The target is the CinA domain of a competence/damage-inducible protein from Actinomycetaceae. Its binding site spans helix, strand and loop, and the binder is a helical miniprotein of 64 residues.

Target sequence: MPVEEAVELIQQCSLNHVTVSVAESLTGGKLCSTLVDVPGVSAVLLGGVCTYDTKLKAQILGVDPSLLQSFGPVDRRVAIQMARGVCELTGSDLGIATTGVAGPGPQGLHPAGTVHVACVMGAVERHRLFHFMGDREAVRNQSVSAALSLAHDVLHFTRTDGND

Starting binder: GLSKEEREFLTAQLMILISELKEIIYDLEELLEKGGKGPDEIKQAIAEIKITIEFILKVIEKLQ

This is the structural model for those sequences.
Amino acid sequence: MPVEEAVELIQQCSLNHVTVSVAESLTGGKLCSTLVDVPGVSAVLLGGVCTYDTKLKAQILGVDPSLLQSFGPVDRRVAIQMARGVCELTGSDLGIATTGVAGPGPQGLHPAGTVHVACVMGAVERHRLFHFMGDREAVRNQSVSAALSLAHDVLHFTRTDGND
Amino acid sequence: GLSKEEREFLTAQLMILISELKEIIYDLEELLEKGGKGPDEIKQAIAEIKITIEFILKVIEKLQ
């Protein structure tokens, strides 16, 4: 059964002729797979990249290497650059990124459940920091739901009918 | 003293607090870029938050 948030996102993107790509780290492909579950997704989803290792964020998505060296992969700016980078890489209109700590242990000073989610579309950038509860699977699932919700918000903000 | 479980719990809470304080710094830095009123007060607030983060890091070290 496709996730309701994913169905809604794909339907709205299709109606507005918006293409989507995803840049994942901690979610490991779950976000992309959740979108693929939706019938008709091929008109909307261009693809996804899982930059699980930190250096791949720079190598594949063009995240600033100095930012990664100074702040590591769990950072607001890294999430935003991942989302922007996947749009540039794939040519999509909307980019969605997830990066954080699924657990069970912390990553440096970031406890398990610390997750940055970012979405970009044109000039619009949105970011949210979450502190999710639960085990590794729960954190990854909550991250996917949060990413879909933020993407929906960005899509509504950028609609061409004059509403913000 | 505190049990291992209590130390791990407190450490995680303090790390969450550091994350939230860093988000406040990012928001304050954006206000400086906008060029509104009170830039010296904003810079002072950022400096105080950074000092607080350093204090929290020292507490985390003691919980190890």

On the target, Phe71, Arg76 and Arg77 lie in helices, with Asp75 in an adjoining loop. Strands supply His116, His127, Leu129 and His131, while loops contribute Gly108 through Ala112, along with Phe132 and Met133. All structures and binding effects here are model predictions, and experiments might show something different.

The starting binder, our initial reference, works mainly through its first helix. Its Met15 lies against target Leu109 and Pro111, its Ile16 and Glu20 meet His131, and its Glu23, Tyr26 and Asp27 gather around Arg76. Each mutant is built on the current reference and replaces it only by ranking higher.

The first mutant is I16L/E23R. In the reference, binder Ile16 rests against target His131, while binder Glu23 forms a salt bridge with Arg76 and leans on Leu129. The pair underperforms in silico and is dropped. No reliable bound arrangement emerges. An arginine facing target Arg76 would plausibly turn attraction into repulsion, though the reshaped side chain at position 16 may also contribute.

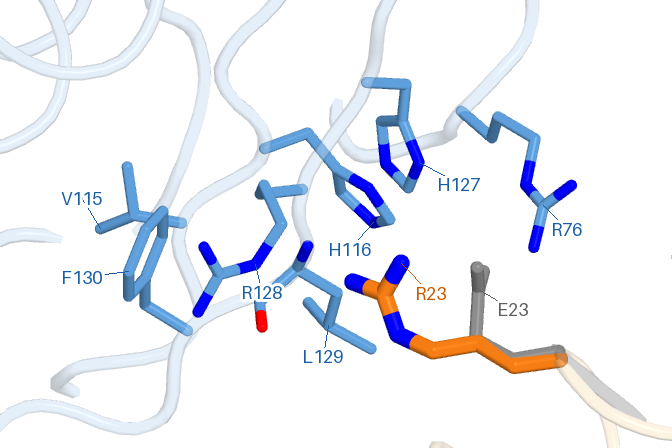
E23R is overlaid on the reference pose, with the old side chain gray, the new one orange, and target residues including Arg76, His127 and Leu129 blue. These views use one predicted model apiece and draw its polar contacts as dashes; the text follows the consensus of the predictions, so the two can differ.

E23H/D27E alters both binder acids that pair with target Arg76, a helical turn apart. This mutant also underperforms in silico, and its placement is uncertain. Histidine gives up the negative charge at 23, while glutamate keeps the charge at 27 but extends it farther from the helix. Either could disturb the pairing.

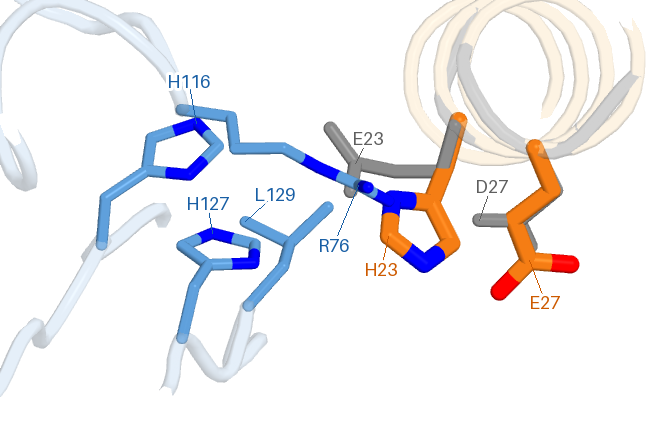
E23H/D27E is superimposed on the reference pose beside target Arg76, His116, His127 and Leu129.

E23Q changes only the binder glutamate that contacts target Arg76 and Leu129. In silico, the reference outperforms it. The mutant has no dependable pose, but the comparison is informative: glutamine has nearly the same size and shape as glutamate and can still form hydrogen bonds, so the missing charge is the likeliest cause.

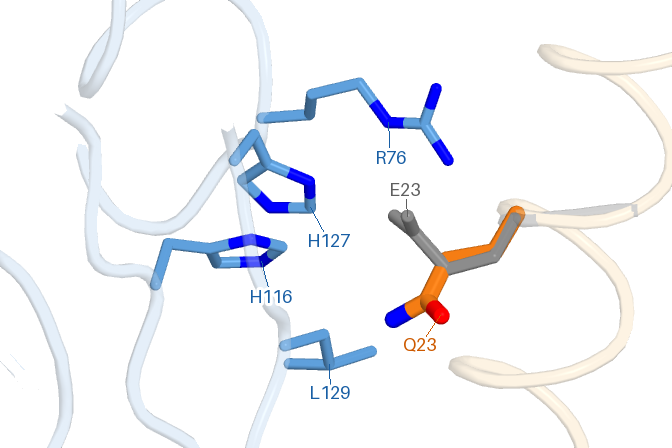
E23Q is laid over the reference pose, with target Arg76, His116, His127 and Leu129.

E23F puts an aromatic ring at the same position, where glutamate has both a charged target partner, Arg76, and a nonpolar one, Leu129. It underperforms in silico and cannot be placed with confidence. Whatever the ring might gain against the leucine apparently does not repay the loss of the salt bridge. The starting design remains the reference.

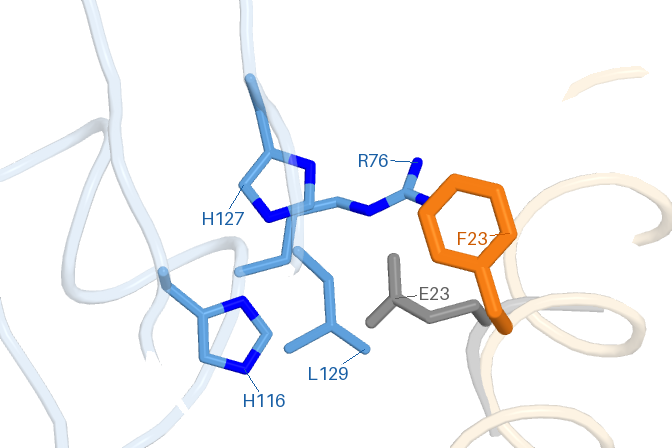
Target Arg76, His116, His127 and Leu129 are drawn around E23F, overlaid on the reference pose.

A12R lengthens a residue early in the binder's first helix, where alanine only grazes target Pro111. This mutant outperforms the reference by a wide margin in silico, and Arg12 is carried forward. The arginine lies against Pro111 and hydrogen bonds to the backbone of target Ala112 and Phe132. Backbone carbonyls are good acceptors for its guanidinium group, so the gain probably comes from reaching loops that a methyl group cannot.

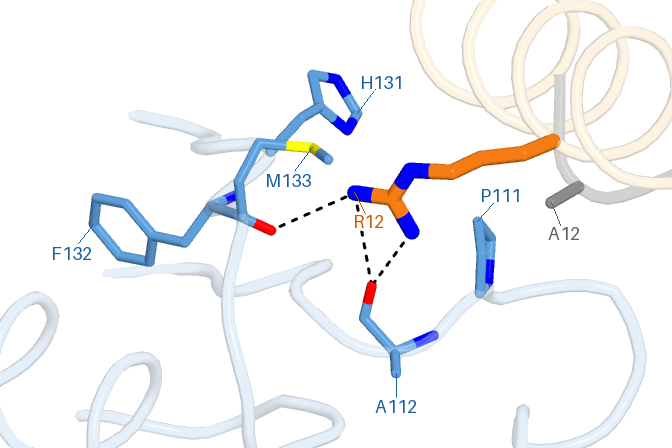
A12R is shown with target Pro111, Ala112, His131, Phe132 and Met133.

Y26K replaces the first-helix tyrosine that, in the new reference, nestles against target Arg76 and Arg77. The result underperforms badly in silico, with no trustworthy pose. An aromatic ring offers arginines a broad, uncharged face. Lysine removes that face and brings a positive charge to an already positive patch, which probably compounds the loss.

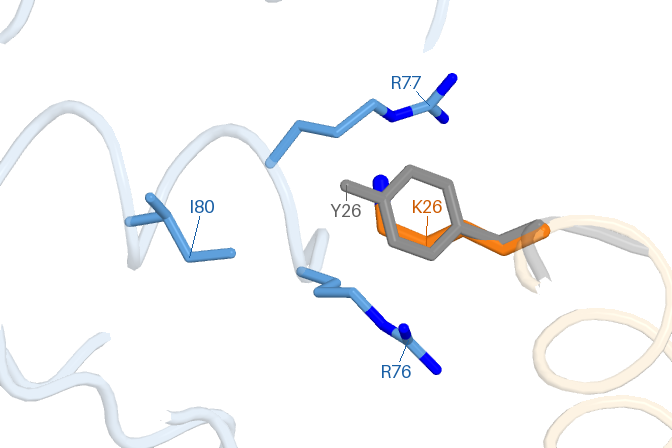
Y26K is superimposed on the reference pose near target Arg76, Arg77 and Ile80.

Y26Q exchanges the same ring, with its contacts to target Arg76 and Arg77, for a neutral amide. It underperforms in silico, so Tyr26 stays. The glutamine touches Arg76 and hydrogen bonds to it, and binder Glu30 gains a salt bridge to that arginine, but position 26 no longer packs against Arg77. The ring's broad contact seems to be worth more than these added polar bonds.

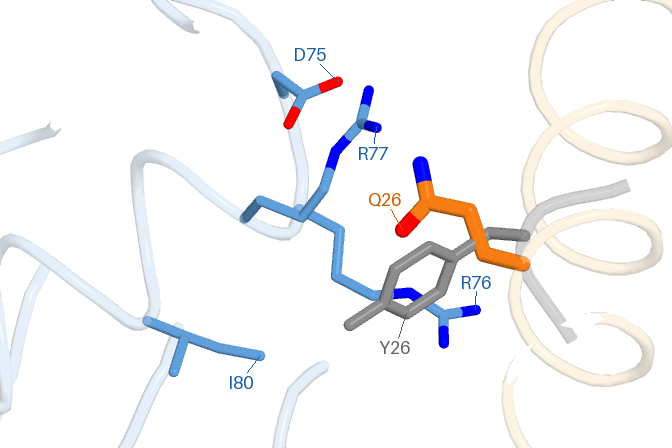
Y26Q appears with target Asp75, Arg76, Arg77 and Ile80.

I18L moves the branch point of a first-helix side chain that has no consistent contact with the target. The mutant outperforms the reference in silico and takes its place, now carrying A12R/I18L. Leu18 just brushes target Leu109, while binder Arg12 loses its hydrogen bond to the Phe132 backbone. These contacts hardly explain the gain, although leucine's greater preference for helices may help.

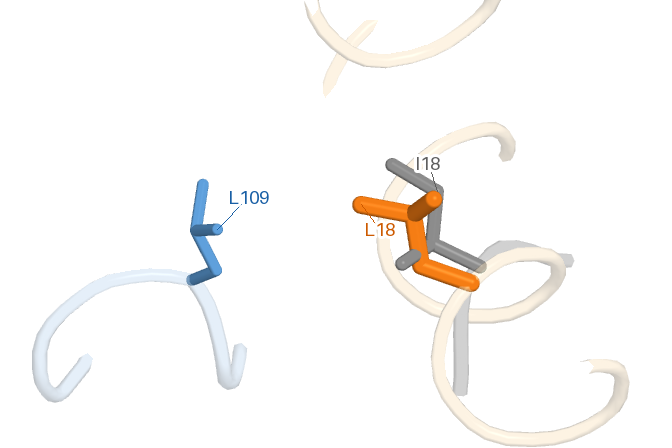
I18L is shown beside target Leu109.

E23N shortens and neutralizes binder Glu23. In this reference it contacts target Leu129 and engages Arg76 through packing, a salt bridge and a hydrogen bond involving backbone. The mutant underperforms by a large margin in silico. Its position on the target is unresolved, but asparagine presumably lacks both the charge and the reach that suit this spot.

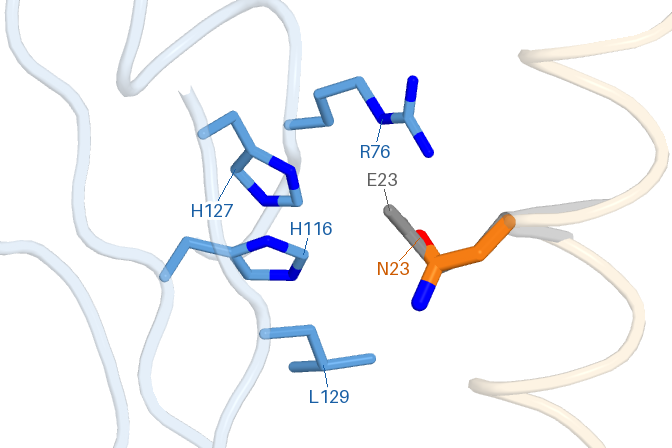
E23N is overlaid on the reference pose among target Arg76, His116, His127 and Leu129.

E20D/E23D trims a methylene from each of two binder acids while keeping their charges. Glu20 hydrogen bonds to target His131, and Glu23 engages Arg76 and Leu129. In silico the double mutant underperforms severely, and no convincing complex is predicted. Charge alone appears insufficient, perhaps because the carboxylates must also reach their partners, though this mutant cannot separate the two positions.

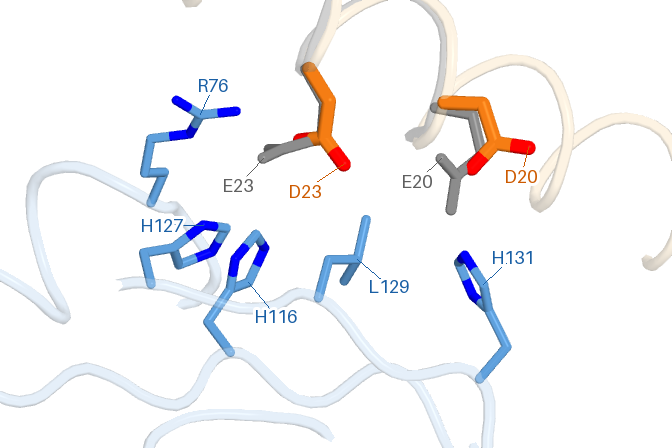
E20D/E23D is laid over the reference pose with target Arg76, His116, His127, Leu129 and His131.

M15I swaps one hydrophobic residue for another where binder Met15 fits against target Leu109 and Pro111. The reference far outperforms it in silico. There is no reliable pose to inspect, but shape is a reasonable suspect. Methionine is slender and can bend along a loop, whereas isoleucine is shorter and carries its bulk next to the backbone.

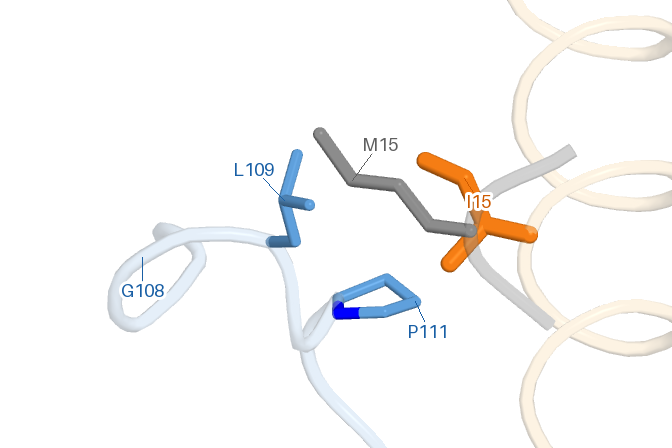
M15I is shown with target Gly108, Leu109 and Pro111.

M15A/E20D cuts back both the binder methionine on target Leu109 and Pro111 and the glutamate bonded to His131. This combination underperforms in silico. Ala15 keeps contact with Pro111 but loses Leu109, Asp20 still hydrogen bonds to His131, and binder Arg12 regains its bond to the Phe132 backbone. Lost packing is a plausible cost, although neither mutation is tested alone. Since Asp20 can reach its partner here, E23D becomes the stronger suspect in the earlier pair.

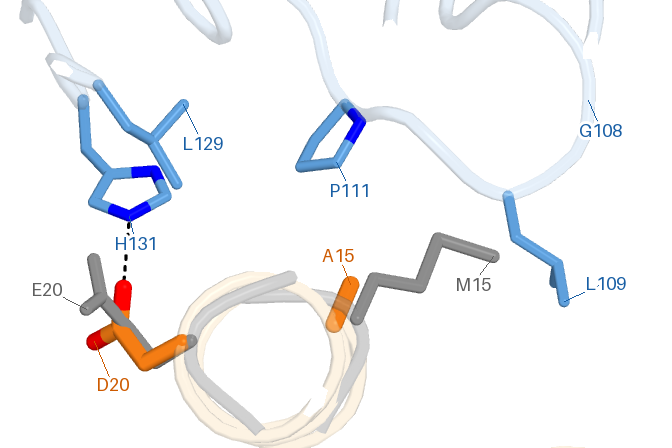
M15A/E20D appears with target Gly108, Leu109, Pro111, Leu129 and His131.

M15E places an acid of roughly similar length where methionine meets target Leu109 and Pro111. It underperforms heavily in silico. Glu15 retains only the Pro111 contact, and although binder Arg12 recovers its bond to Phe132, binder Glu23 loses its backbone hydrogen bond with Arg76. The likely problem is that a carboxylate must shed water to lie on this nonpolar patch and gets little in return.

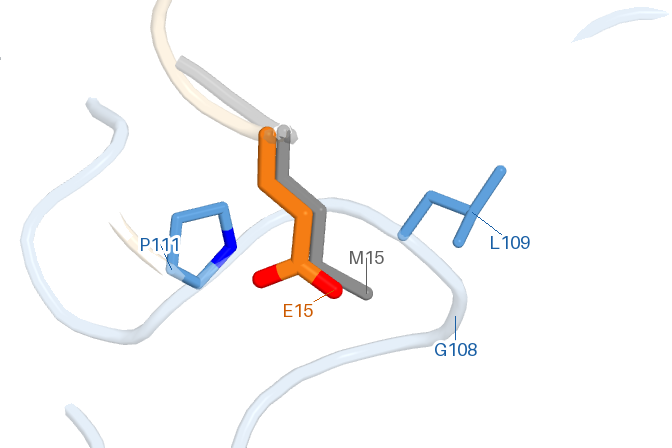
Target Gly108, Leu109 and Pro111 are drawn alongside M15E.

E20I substitutes a branched hydrocarbon for the binder glutamate that hydrogen bonds to target His131. In silico it underperforms, leaving A12R/I18L as the reference. Ile20 makes no lasting contact with the target, which suggests that the hydrogen bond is useful and that no packing arrives to replace it.

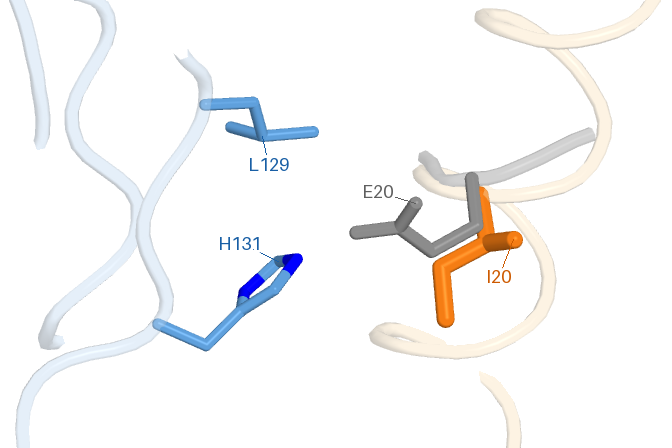
E20I is shown near target Leu129 and His131.

E30D/L57K changes both binder helices. Glu30, on the first, has no regular target partner, and Leu57, on the second, sits against target Leu109. The pair outperforms the reference in silico, and both mutations are kept. Asp30 lightly touches target Arg76, while Lys57 preserves the Leu109 contact. Lysine may pack with its hydrocarbon stem and leave its charge in water, and aspartate may benefit from the nearby arginine. The contacts change little, however, and neither mutation can be credited separately.

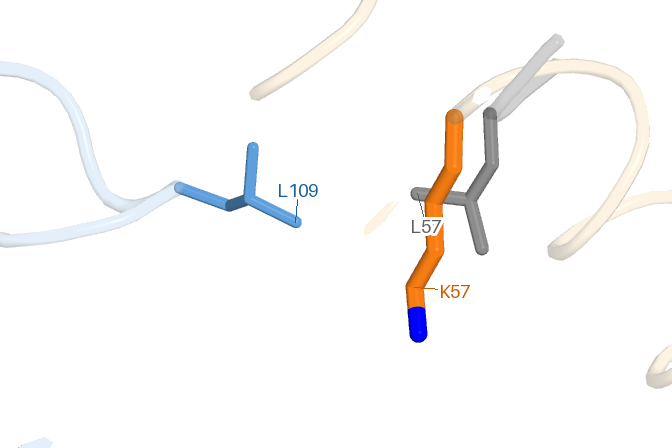
L57K is shown next to target Leu109.

K22Y/K57Y turns two binder lysines into tyrosines. Lys22, on the first helix, lies against target Phe71 and forms a salt bridge with Asp75, while Lys57 contacts Leu109. This mutant greatly underperforms in silico and is set aside, with no well-defined binding arrangement. Tyrosine cannot replace the charge pairing with Asp75, and either ring might crowd the interface, so the cause could lie at either position.

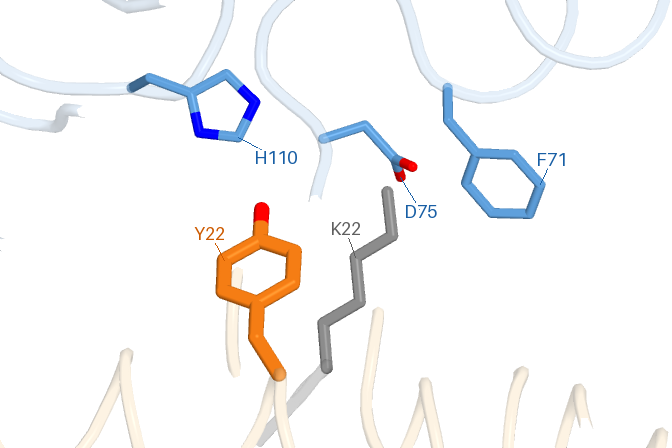
K22Y appears with target Phe71, Asp75 and His110.

E23R, now on its own, reverses the charge of the binder residue that rests on target Leu129 and holds Arg76 by a salt bridge and a backbone hydrogen bond. It underperforms sharply in silico and yields no credible pose. With Ile16 untouched, the loss belongs to position 23, and repulsion from target Arg76 is a likely part of it.

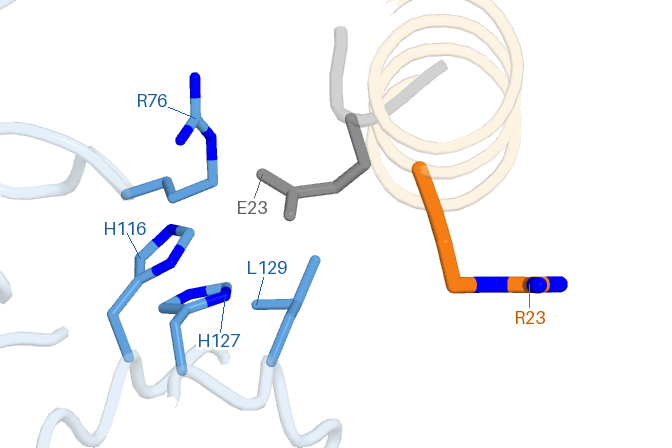
E23R is superimposed on the reference pose with target Arg76, His116, His127 and Leu129.

The best design of the series is A12R/I18L/E30D/L57K, which far outperforms the start in silico and has a confidently predicted interface.

Its sequence: GLSKEEREFLTRQLMILLSELKEIIYDLEDLLEKGGKGPDEIKQAIAEIKITIEFIKKVIEKLQ

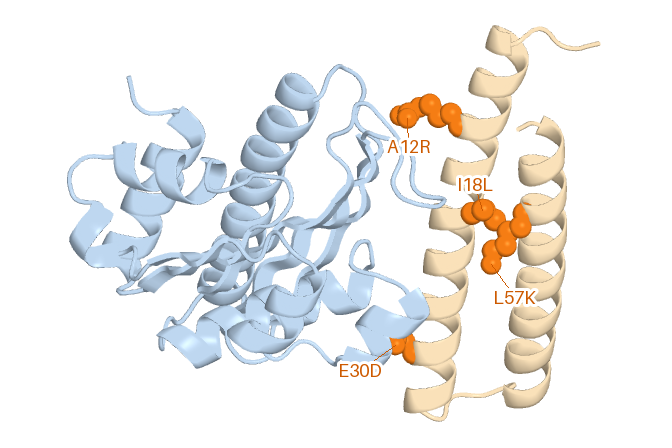
The whole complex is shown with the target pale blue, the binder pale orange, and the side chains of A12R/I18L/E30D/L57K as orange spheres.

Around target Arg76 and Arg77, the predictions favor a binder helix that combines acids with an aromatic ring. Glutamate at binder position 23 has the most support, since every mutant that replaces it underperforms, and both charge and length appear to matter. Tyrosine is preferred to glutamine and especially to lysine at 26. In the best design, binder Asp27 pairs with target Arg76, Glu29 with Arg77, and Lys22 with Asp75, though none of these is tested individually.

Toward the target's loops and strand, the predictions favor a long hydrogen bond donor at binder position 12, where arginine reaches the backbone of Ala112 and Phe132 and gives the largest computed gain. They also favor flexible, nonpolar methionine at 15, against Leu109 and Pro111, and glutamate at 20, which joins binder Ile16 at His131. Binder Leu18, Lys57 and Ile60 complete the packing around target Leu109, with Lys57 supported only in combination with Asp30. The changes to avoid, by these predictions, are positive charge at 23 or 26, a neutral or probably a shortened side chain at 23, isoleucine or an acid at 15, and loss of the hydrogen bond at 20.